Side-chain changes in a minibinder for a DUF190 domain-containing protein

Target, DUF190 domain-containing protein: MKGTLIAFTVPTGKDRVRASAFAKAFYGQETSSHHGKYRYRRHGLMDDIPYNKLIRGVIIIQTDDVKQVTEFLEQHSAEYHVRVVELTETDREVMRLPVE

Starting binder: LREEIERIFRSLYELLVRRGGVSEEEALEFLRDIADMAEDEAEELAAAGMSEEEIEEAVVFMLKEVRARIEESIREAERERRRESQ

The two are predicted to dock like this:
Amino acid sequence: MKGTLIAFTVPTGKDRVRASAFAKAFYGQETSSHHGKYRYRRHGLMDDIPYNKLIRGVIIIQTDDVKQVTEFLEQHSAEYHVRVVELTETDREVMRLPVE
Amino acid sequence: LREEIERIFRSLYELLVRRGGVSEEEALEFLRDIADMAEDEAEELAAAGMSEEEIEEAVVFMLKEVRARIEESIREAERERRRESQ
């Protein structure tokens, strides 16, 4: 099964506060209450998109989602590169894709 | 709209402390996290070119969603207590 790897950078010409804000908007943000009795998650772009985060700035997604992700990256002036890749079994499990 | 934002924060505080079983300190910490999230969202929407009115509406929507989530969590906890107090 094929997928798409996206390698991207957060905007480096901005301070670290802007880089953190980008990450929160991209991946979402959850409350960090001490005892965790009540939690809320601020929705991020990637909450709607099956993905596997390999390392900082590198994700694997389904090819159909590439345009939506790259448009978000462009809106935040992020540099990115895309490559077609073969999905591993781990990728499919993390992304909760159908087993075929 | 700013008045509604303040009202929702006050309502969340009371909900957490009076029904949610959390300390005042923990409730304020949760609300600080929520306020930070609302500010981050407002800043992102402003960078995307949204008007101040549109941003405030989006923040109100987010805060109402937070309140609904917390209310549901509290109802679940209340149902659990009823089962345990047989």
């Amino acid at each position: 099964m094929k997928g798409t790897l996206i390698a991207f950078t957060v905007p480096t010409g901005k301070d670290r506060v802007r880089a953190s804000a980008f990450a929160k908007a991209f991946y979402g943000q959850e409350t960090s209450s001490h005892h965790g009795k009540y939690r809320y998650r601020r929705h991020g772009l990637m909450d709607d998109i099956p993905y596997n985060k390999l390392i900082r700035g590198v994700i694997i997604i389904q090819t159909d989602d590439v345009k939506q992700v790259t448009e978000f990256l462009e809106q935040h002036s992020a540099e990115y590169h895309v490559r077609v890749v073969e999905l591993t079994e781990t990728d499919r499990e993390v992304m909760r894709l159908p087993v075929e | 709209l700013r008045e509604e934002i303040e009202r929702i924060f006050r309502s969340l505080y009371e909900l957490l402390v009076r029904r949610g079983g959390v300390s005042e300190e923990e409730a304020l910490e949760f609300l600080r996290d929520i306020a930070d999230m609302a500010e981050d969202e407002a800043e992102e929407l402003a960078a995307a070119g949204m008007s101040e009115e549109e941003i405030e509406e989006a923040v109100v929507f987010m805060l109402k969603e937070v309140r609904a989530r917390i209310e549901e969590s509290i109802r679940e906890a209340e149902r659990e207590r009823r089962r345990e107090s047989q």

All structures and binding effects described here come from computer prediction, and none from laboratory measurement.

1. What happens when the starting binder receives E41->N in its second helix and E65->L in its third? Result: The pair is computed to be unfavorable. Both substitutions remove a negative charge, but the binder cannot be placed reliably on the target with or without them, so contacts offer no explanation. The starting design remains the current lead.

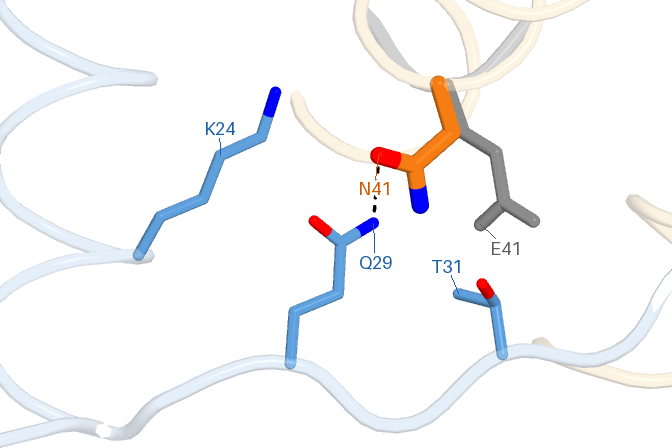
E41->N near target K24, Q29 and T31, with the old binder laid onto the new pose; in close-ups the old side chain is gray, the new one orange and target residues blue. Throughout, dashed lines are the polar contacts of just the one model drawn; a bond that most other predictions lack is treated as absent in the text.

2. How does the binder fare with V22->L, in a loop, and A48->R, in the second helix? Result: The modelled interface improves greatly, and a well-defined binding position emerges. L22 rests against target Y38, while R48 grazes target F72 and Q75. Leucine's extra reach may suit the aromatic ring, though the credit cannot be divided between the substitutions. Both are carried forward.

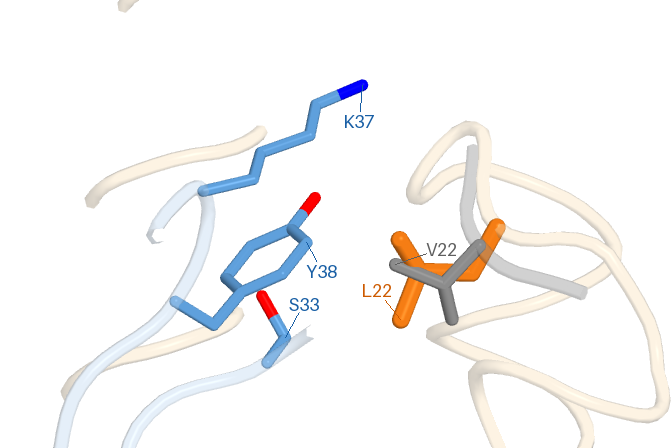
V22->L beside target S33, K37 and Y38.

3. What does R48->K do? Result: It is computed to be unfavorable. Lysine keeps the positive charge but loses arginine's light contact with target F72 and Q75, and a new salt bridge from binder E44 to target R42 does not compensate. This suggests that arginine's length or broad, flat tip matters beyond its charge. The current lead keeps R48.

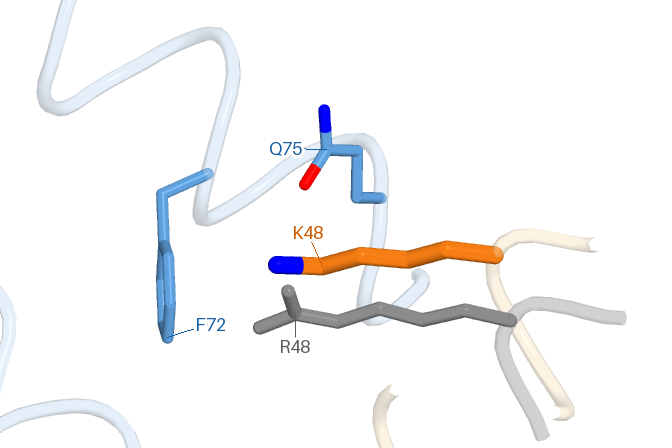
R48->K next to target F72 and Q75.

4. What follows from D40->Y and A47->M, both in the second helix? Result: The modelled interface improves. Binder D40 had a salt bridge to target K24 and a hydrogen bond to Q29; tyrosine instead lies against S20, A21 and K24 on a target helix. M47 reaches target R18 and H76, where alanine made no lasting contact. Binder E43 also settles against target V17, R18 and A21, while binder E41 loses its salt bridge to target R42. Broader packing plausibly outweighs the lost polar bonds. Both substitutions join the current lead.

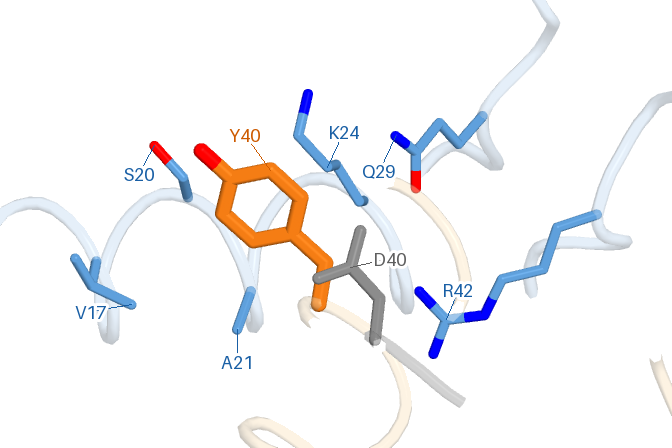
D40->Y among target V17, S20, A21, K24, Q29 and R42.

5. What is the effect of V66->A and S73->Q in the third helix? Result: Together they are computed to be favorable. A66 touches target Y40, as valine did. Q73 retains serine's contact with target Y38 and adds a hydrogen bond to the backbone of target R39, although binder I70 slips off Y38. Glutamine's longer reach is a possible reason for the gain, but it is not tested alone. This candidate becomes the current lead.

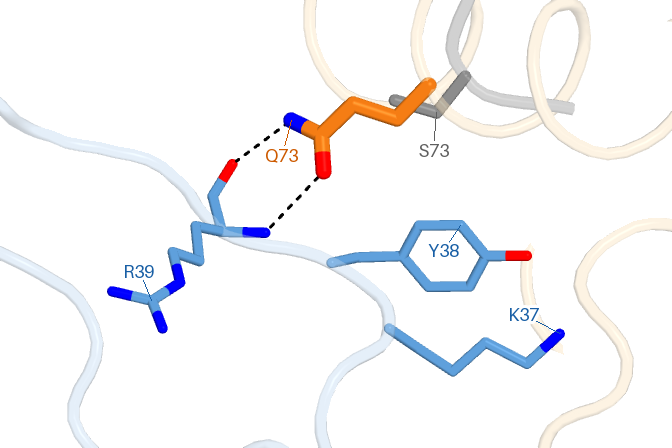
S73->Q alongside target K37, Y38 and R39.

6. How does a candidate with Y40->F and E44->R in the binder's second helix compare? Result: The modelled interface deteriorates sharply. F40 still meets target A21 and K24 but no longer S20. E44 had nestled against target A21, A25 and H76, with a salt bridge to R42 and a hydrogen bond to H76; arginine keeps none of this. Binder E41 and E43 lose packing too. Placing a positive charge near target R42 seems the likelier cause, though the missing tyrosine hydroxyl may contribute. Neither substitution is kept.

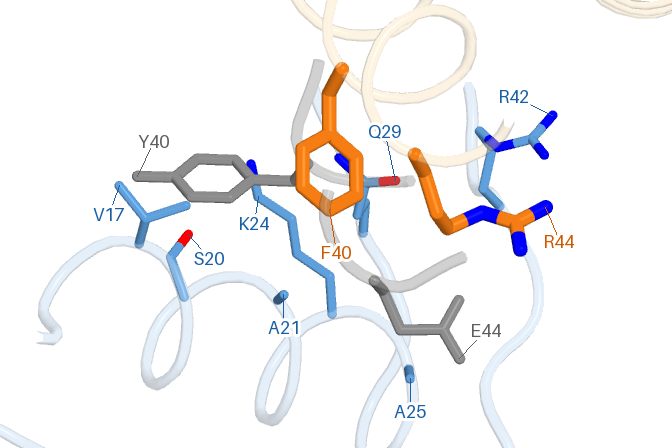
Y40->F and E44->R with target V17, S20, A21, K24, A25, Q29 and R42.

7. What comes of F30->N and R48->Y, at opposite ends of the contact surface along the second helix? Result: The combination is computed to be strongly unfavorable, and the binder's placement becomes uncertain. In the current lead, F30 lies against target T31, Y38 and R39, while R48 touches target Q75 and H76 and hydrogen-bonds to Q75. Disturbing both ends together may leave the helix poorly held, but neither substitution can be singled out. The current lead stands.

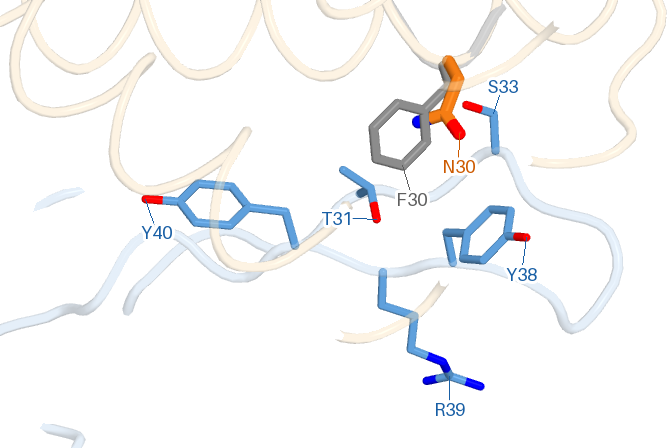
F30->N near target T31, S33, Y38, R39 and Y40, with the variant laid onto the earlier design's pose.

8. What if the binder takes arginine in two helices, through E43->R and Q73->R? Result: The modelled interface deteriorates severely, leaving no dependable binding position. E43 had sat against target V17, R18 and A21, close to the like charge of D15. Q73 had touched target Y38 and bonded to the R39 backbone. Arginine at 43 might have paired with D15, but both new positive charges would lie near target arginines, so repulsion is a reasonable guess. Both are discarded.

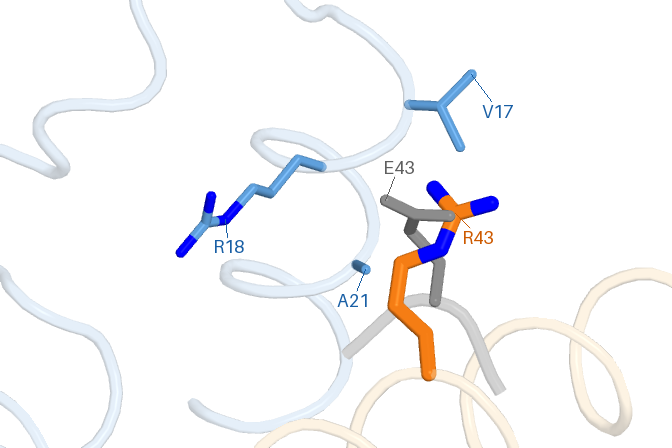
E43->R beside target V17, R18 and A21.

9. How does F30->Q fare on its own? Result: It is computed to be roughly neutral. Glutamine gives up phenylalanine's contacts with target T31 and R39, but stays against Y38 and hydrogen-bonds to its backbone. Binder I70 also returns to target Y38. The new interactions apparently offset those lost, so this position need not be aromatic. The current lead retains F30.

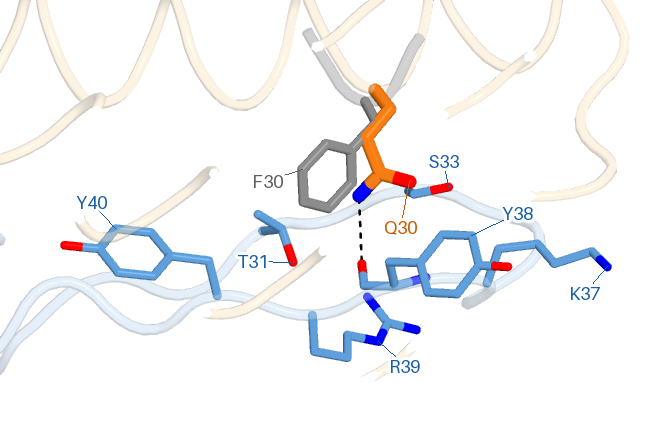
F30->Q among target T31, S33, K37, Y38, R39 and Y40.

10. What do L22->Y in the loop and M47->E in the second helix bring? Result: The modelled interface deteriorates. Y22 keeps leucine's contact with target Y38, adds G36 and hydrogen-bonds to the K37 and Y38 backbone. E47 forms a salt bridge with target R18 but loses methionine's contact with H76. Binder E29 and D33 pick up target H35, yet binder L16, G20 and F30 all lose their hold on target Y38. The bulky tyrosine may disrupt that cluster, or position 47 may need a nonpolar side chain. The candidate is set aside.

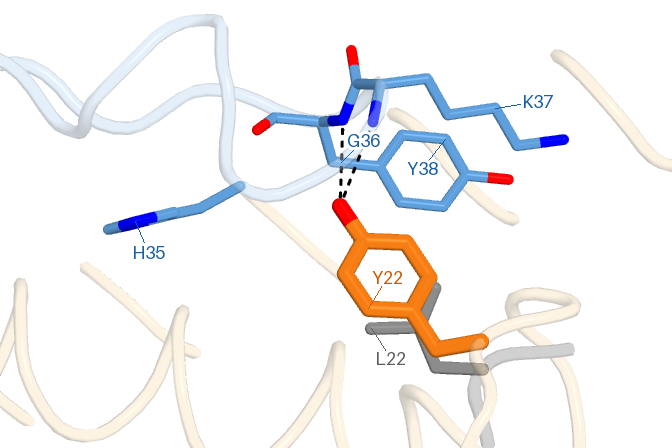
L22->Y with target H35, G36, K37 and Y38.

11. What about L22->M, paired with E26->D early in the second helix? Result: The modelled interface is essentially unchanged in quality. M22 lies against target Y38, like leucine, and also reaches S33. D26 touches target H34, whereas glutamate had no consistent partner. A flexible nonpolar side chain thus seems an acceptable stand-in for leucine, but the added contacts bring no clear gain. The current lead stays.

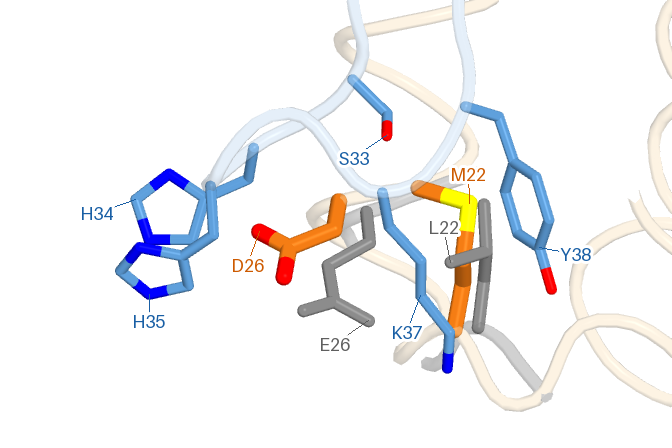
L22->M and E26->D near target S33, H34, H35, K37 and Y38.

12. How does the design respond to R48->E in the second helix and E65->W in the third? Result: This pairing is computed to be highly unfavorable, and the binder no longer docks in a trustworthy way. R48 had contacted target Q75 and H76, and E65 had hydrogen-bonded to target Y40. Glutamate is shorter than arginine and opposite in charge, while tryptophan may crowd the target tyrosine. Either could be responsible, although the outcome fits the earlier setbacks on replacing R48. Neither is adopted.

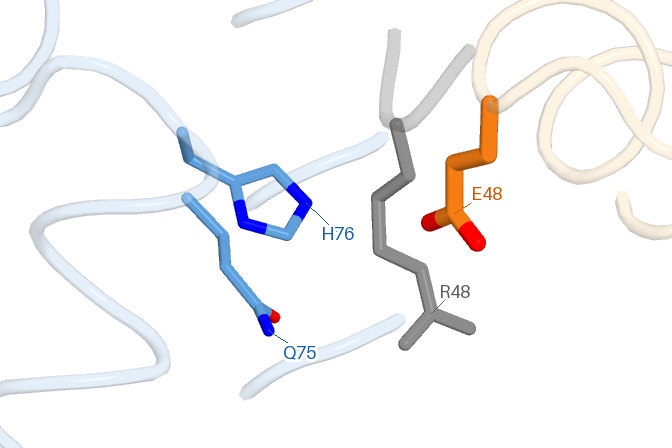
R48->E next to target Q75 and H76.

13. What does M37->I, midway along the second helix, do by itself? Result: The modelled interface improves. Isoleucine preserves methionine's contacts with target Q29, E30, T31 and Y40 and adds R42. Nearby, binder D33 now meets target S32, and binder I34 meets target T31. The compact, branched side chain probably lets this stretch of helix sit more snugly against the target loop. I37 enters the current lead.

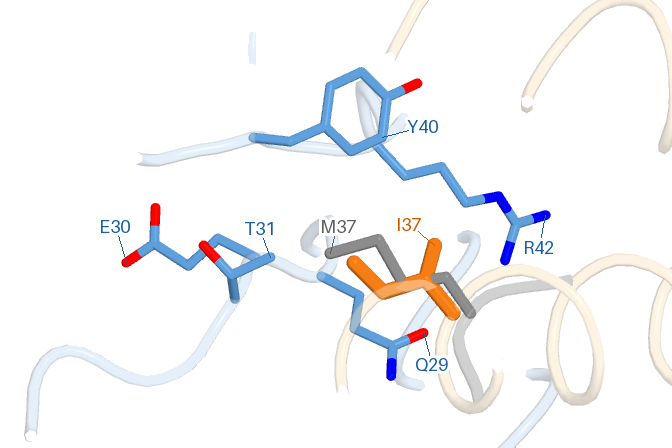
M37->I among target Q29, E30, T31, Y40 and R42.

14. What is the outcome of adding aromatic rings with E43->W in the second helix and R69->F in the third? Result: The pair is computed to make little difference. W43 removes the like-charge pairing with target D15 but touches only V17, giving up R18 and A21. F69 leans on target Y40, as arginine did. Binder D33 and Y40 gain contacts with target S33 and Q29, respectively. Meanwhile binder E65 leaves target Y40, and the salt bridge from binder E41 to target R42, present again in the current lead, breaks. Gains and losses seem to cancel, and the substitutions are not retained.

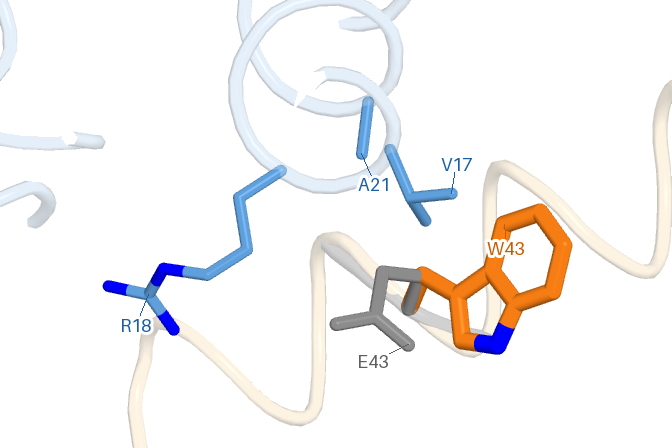
E43->W beside target V17, R18 and A21.

15. What happens when E26->D and E44->D shorten two acidic side chains in the second helix? Result: The modelled interface holds about level. Position 26 shifts its contact from target H35 to H34. D44 still touches target A21 and A25 and hydrogen-bonds to H76, but lacks glutamate's salt bridge to R42, and binder E41 loses its bridge as well. Those bridges therefore look dispensable here, perhaps because an acid at 44 still fits the site and bonds to H76. The current lead is unchanged.

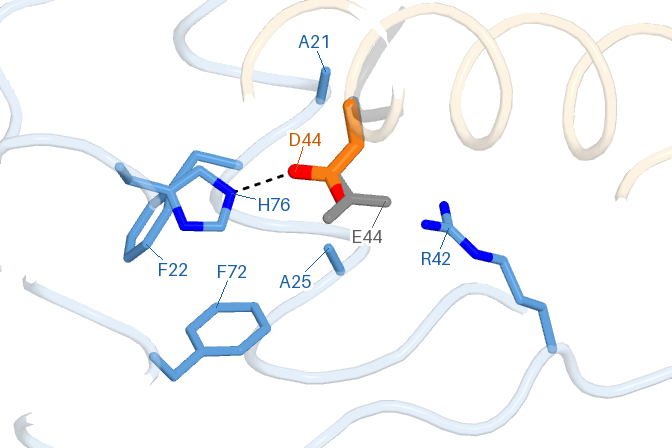
E44->D with target A21, F22, A25, R42, F72 and H76.

16. How do the amide substitutions D36->N and M47->Q in the second helix perform? Result: They are computed to be markedly unfavorable. N36 loses aspartate's hydrogen bond to target Q29 and finds no stable replacement. Q47 only brushes target R18 and H76, where methionine sat firmly, and binder L22 loses contact with target K37. Both candidates with a polar residue at 47 do worse, suggesting a preference for nonpolar packing, though each carries a second substitution. D36 and M47 stay.

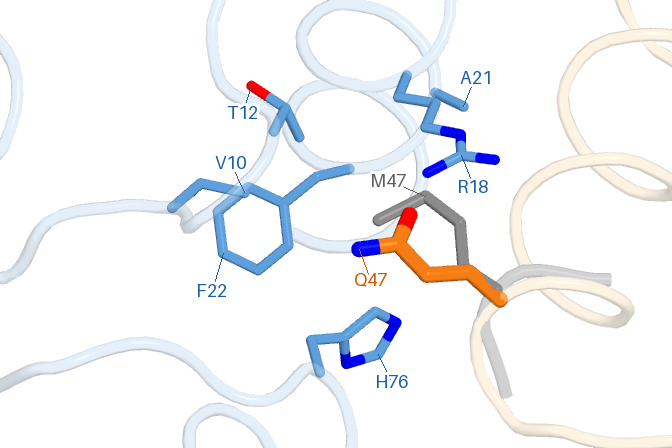
M47->Q among target V10, T12, R18, A21, F22 and H76.

The best design overall is candidate 13, which carries V22->L, M37->I, D40->Y, A47->M, A48->R, V66->A and S73->Q. It is predicted to bind far better than the start, with a confidently modelled interface.

Final binder: LREEIERIFRSLYELLVRRGGLSEEEALEFLRDIADIAEYEAEELAMRGMSEEEIEEAVVFMLKEARARIEEQIREAERERRRESQ

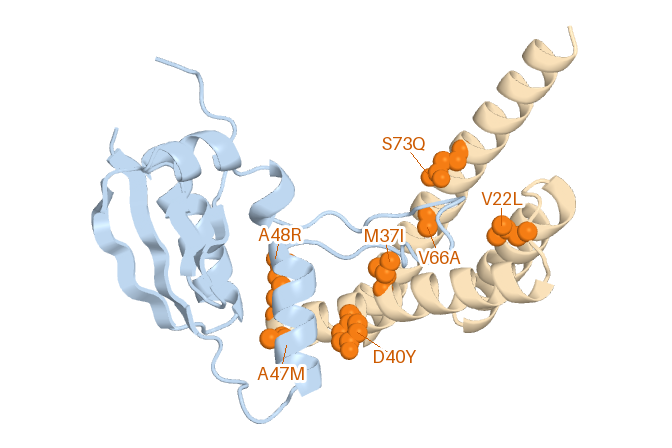
The whole final complex, with the target pale blue, the binder pale orange and side chains that differ from the start shown as orange spheres.

What does this target want from a binder? Along the target's long loop, the predictions favor enclosing Y38 with binder L16, G20, L22, F30, Q73 and I74. Leucine or methionine suits position 22, phenylalanine or glutamine suits 30, and glutamine at 73 reaches the target backbone. Branched, nonpolar isoleucine is favored at binder 37, against target T31, Y40 and R42. Beside it, binder D36 bonds to target Q29, and the third helix helps cover target Y40.

Against the target's helices, the predictions favor tyrosine at binder 40 over S20, A21 and K24, an acid at 44 bonding to H76, methionine at 47 against R18 and H76, and arginine at 48 near Q75 and H76. Binder positions 26, 43 and 69 appear more tolerant.

The predictions argue against lysine at 48. With less certainty, since these substitutions come in pairs, they also disfavor tyrosine or glutamate at 48, arginine at 43, 44 or 73, tyrosine at 22, polar residues at 47, and giving up the acid at 36 or 65. Extra salt bridges and hydrogen bonds are not by themselves expected to strengthen binding when they come at the cost of close packing.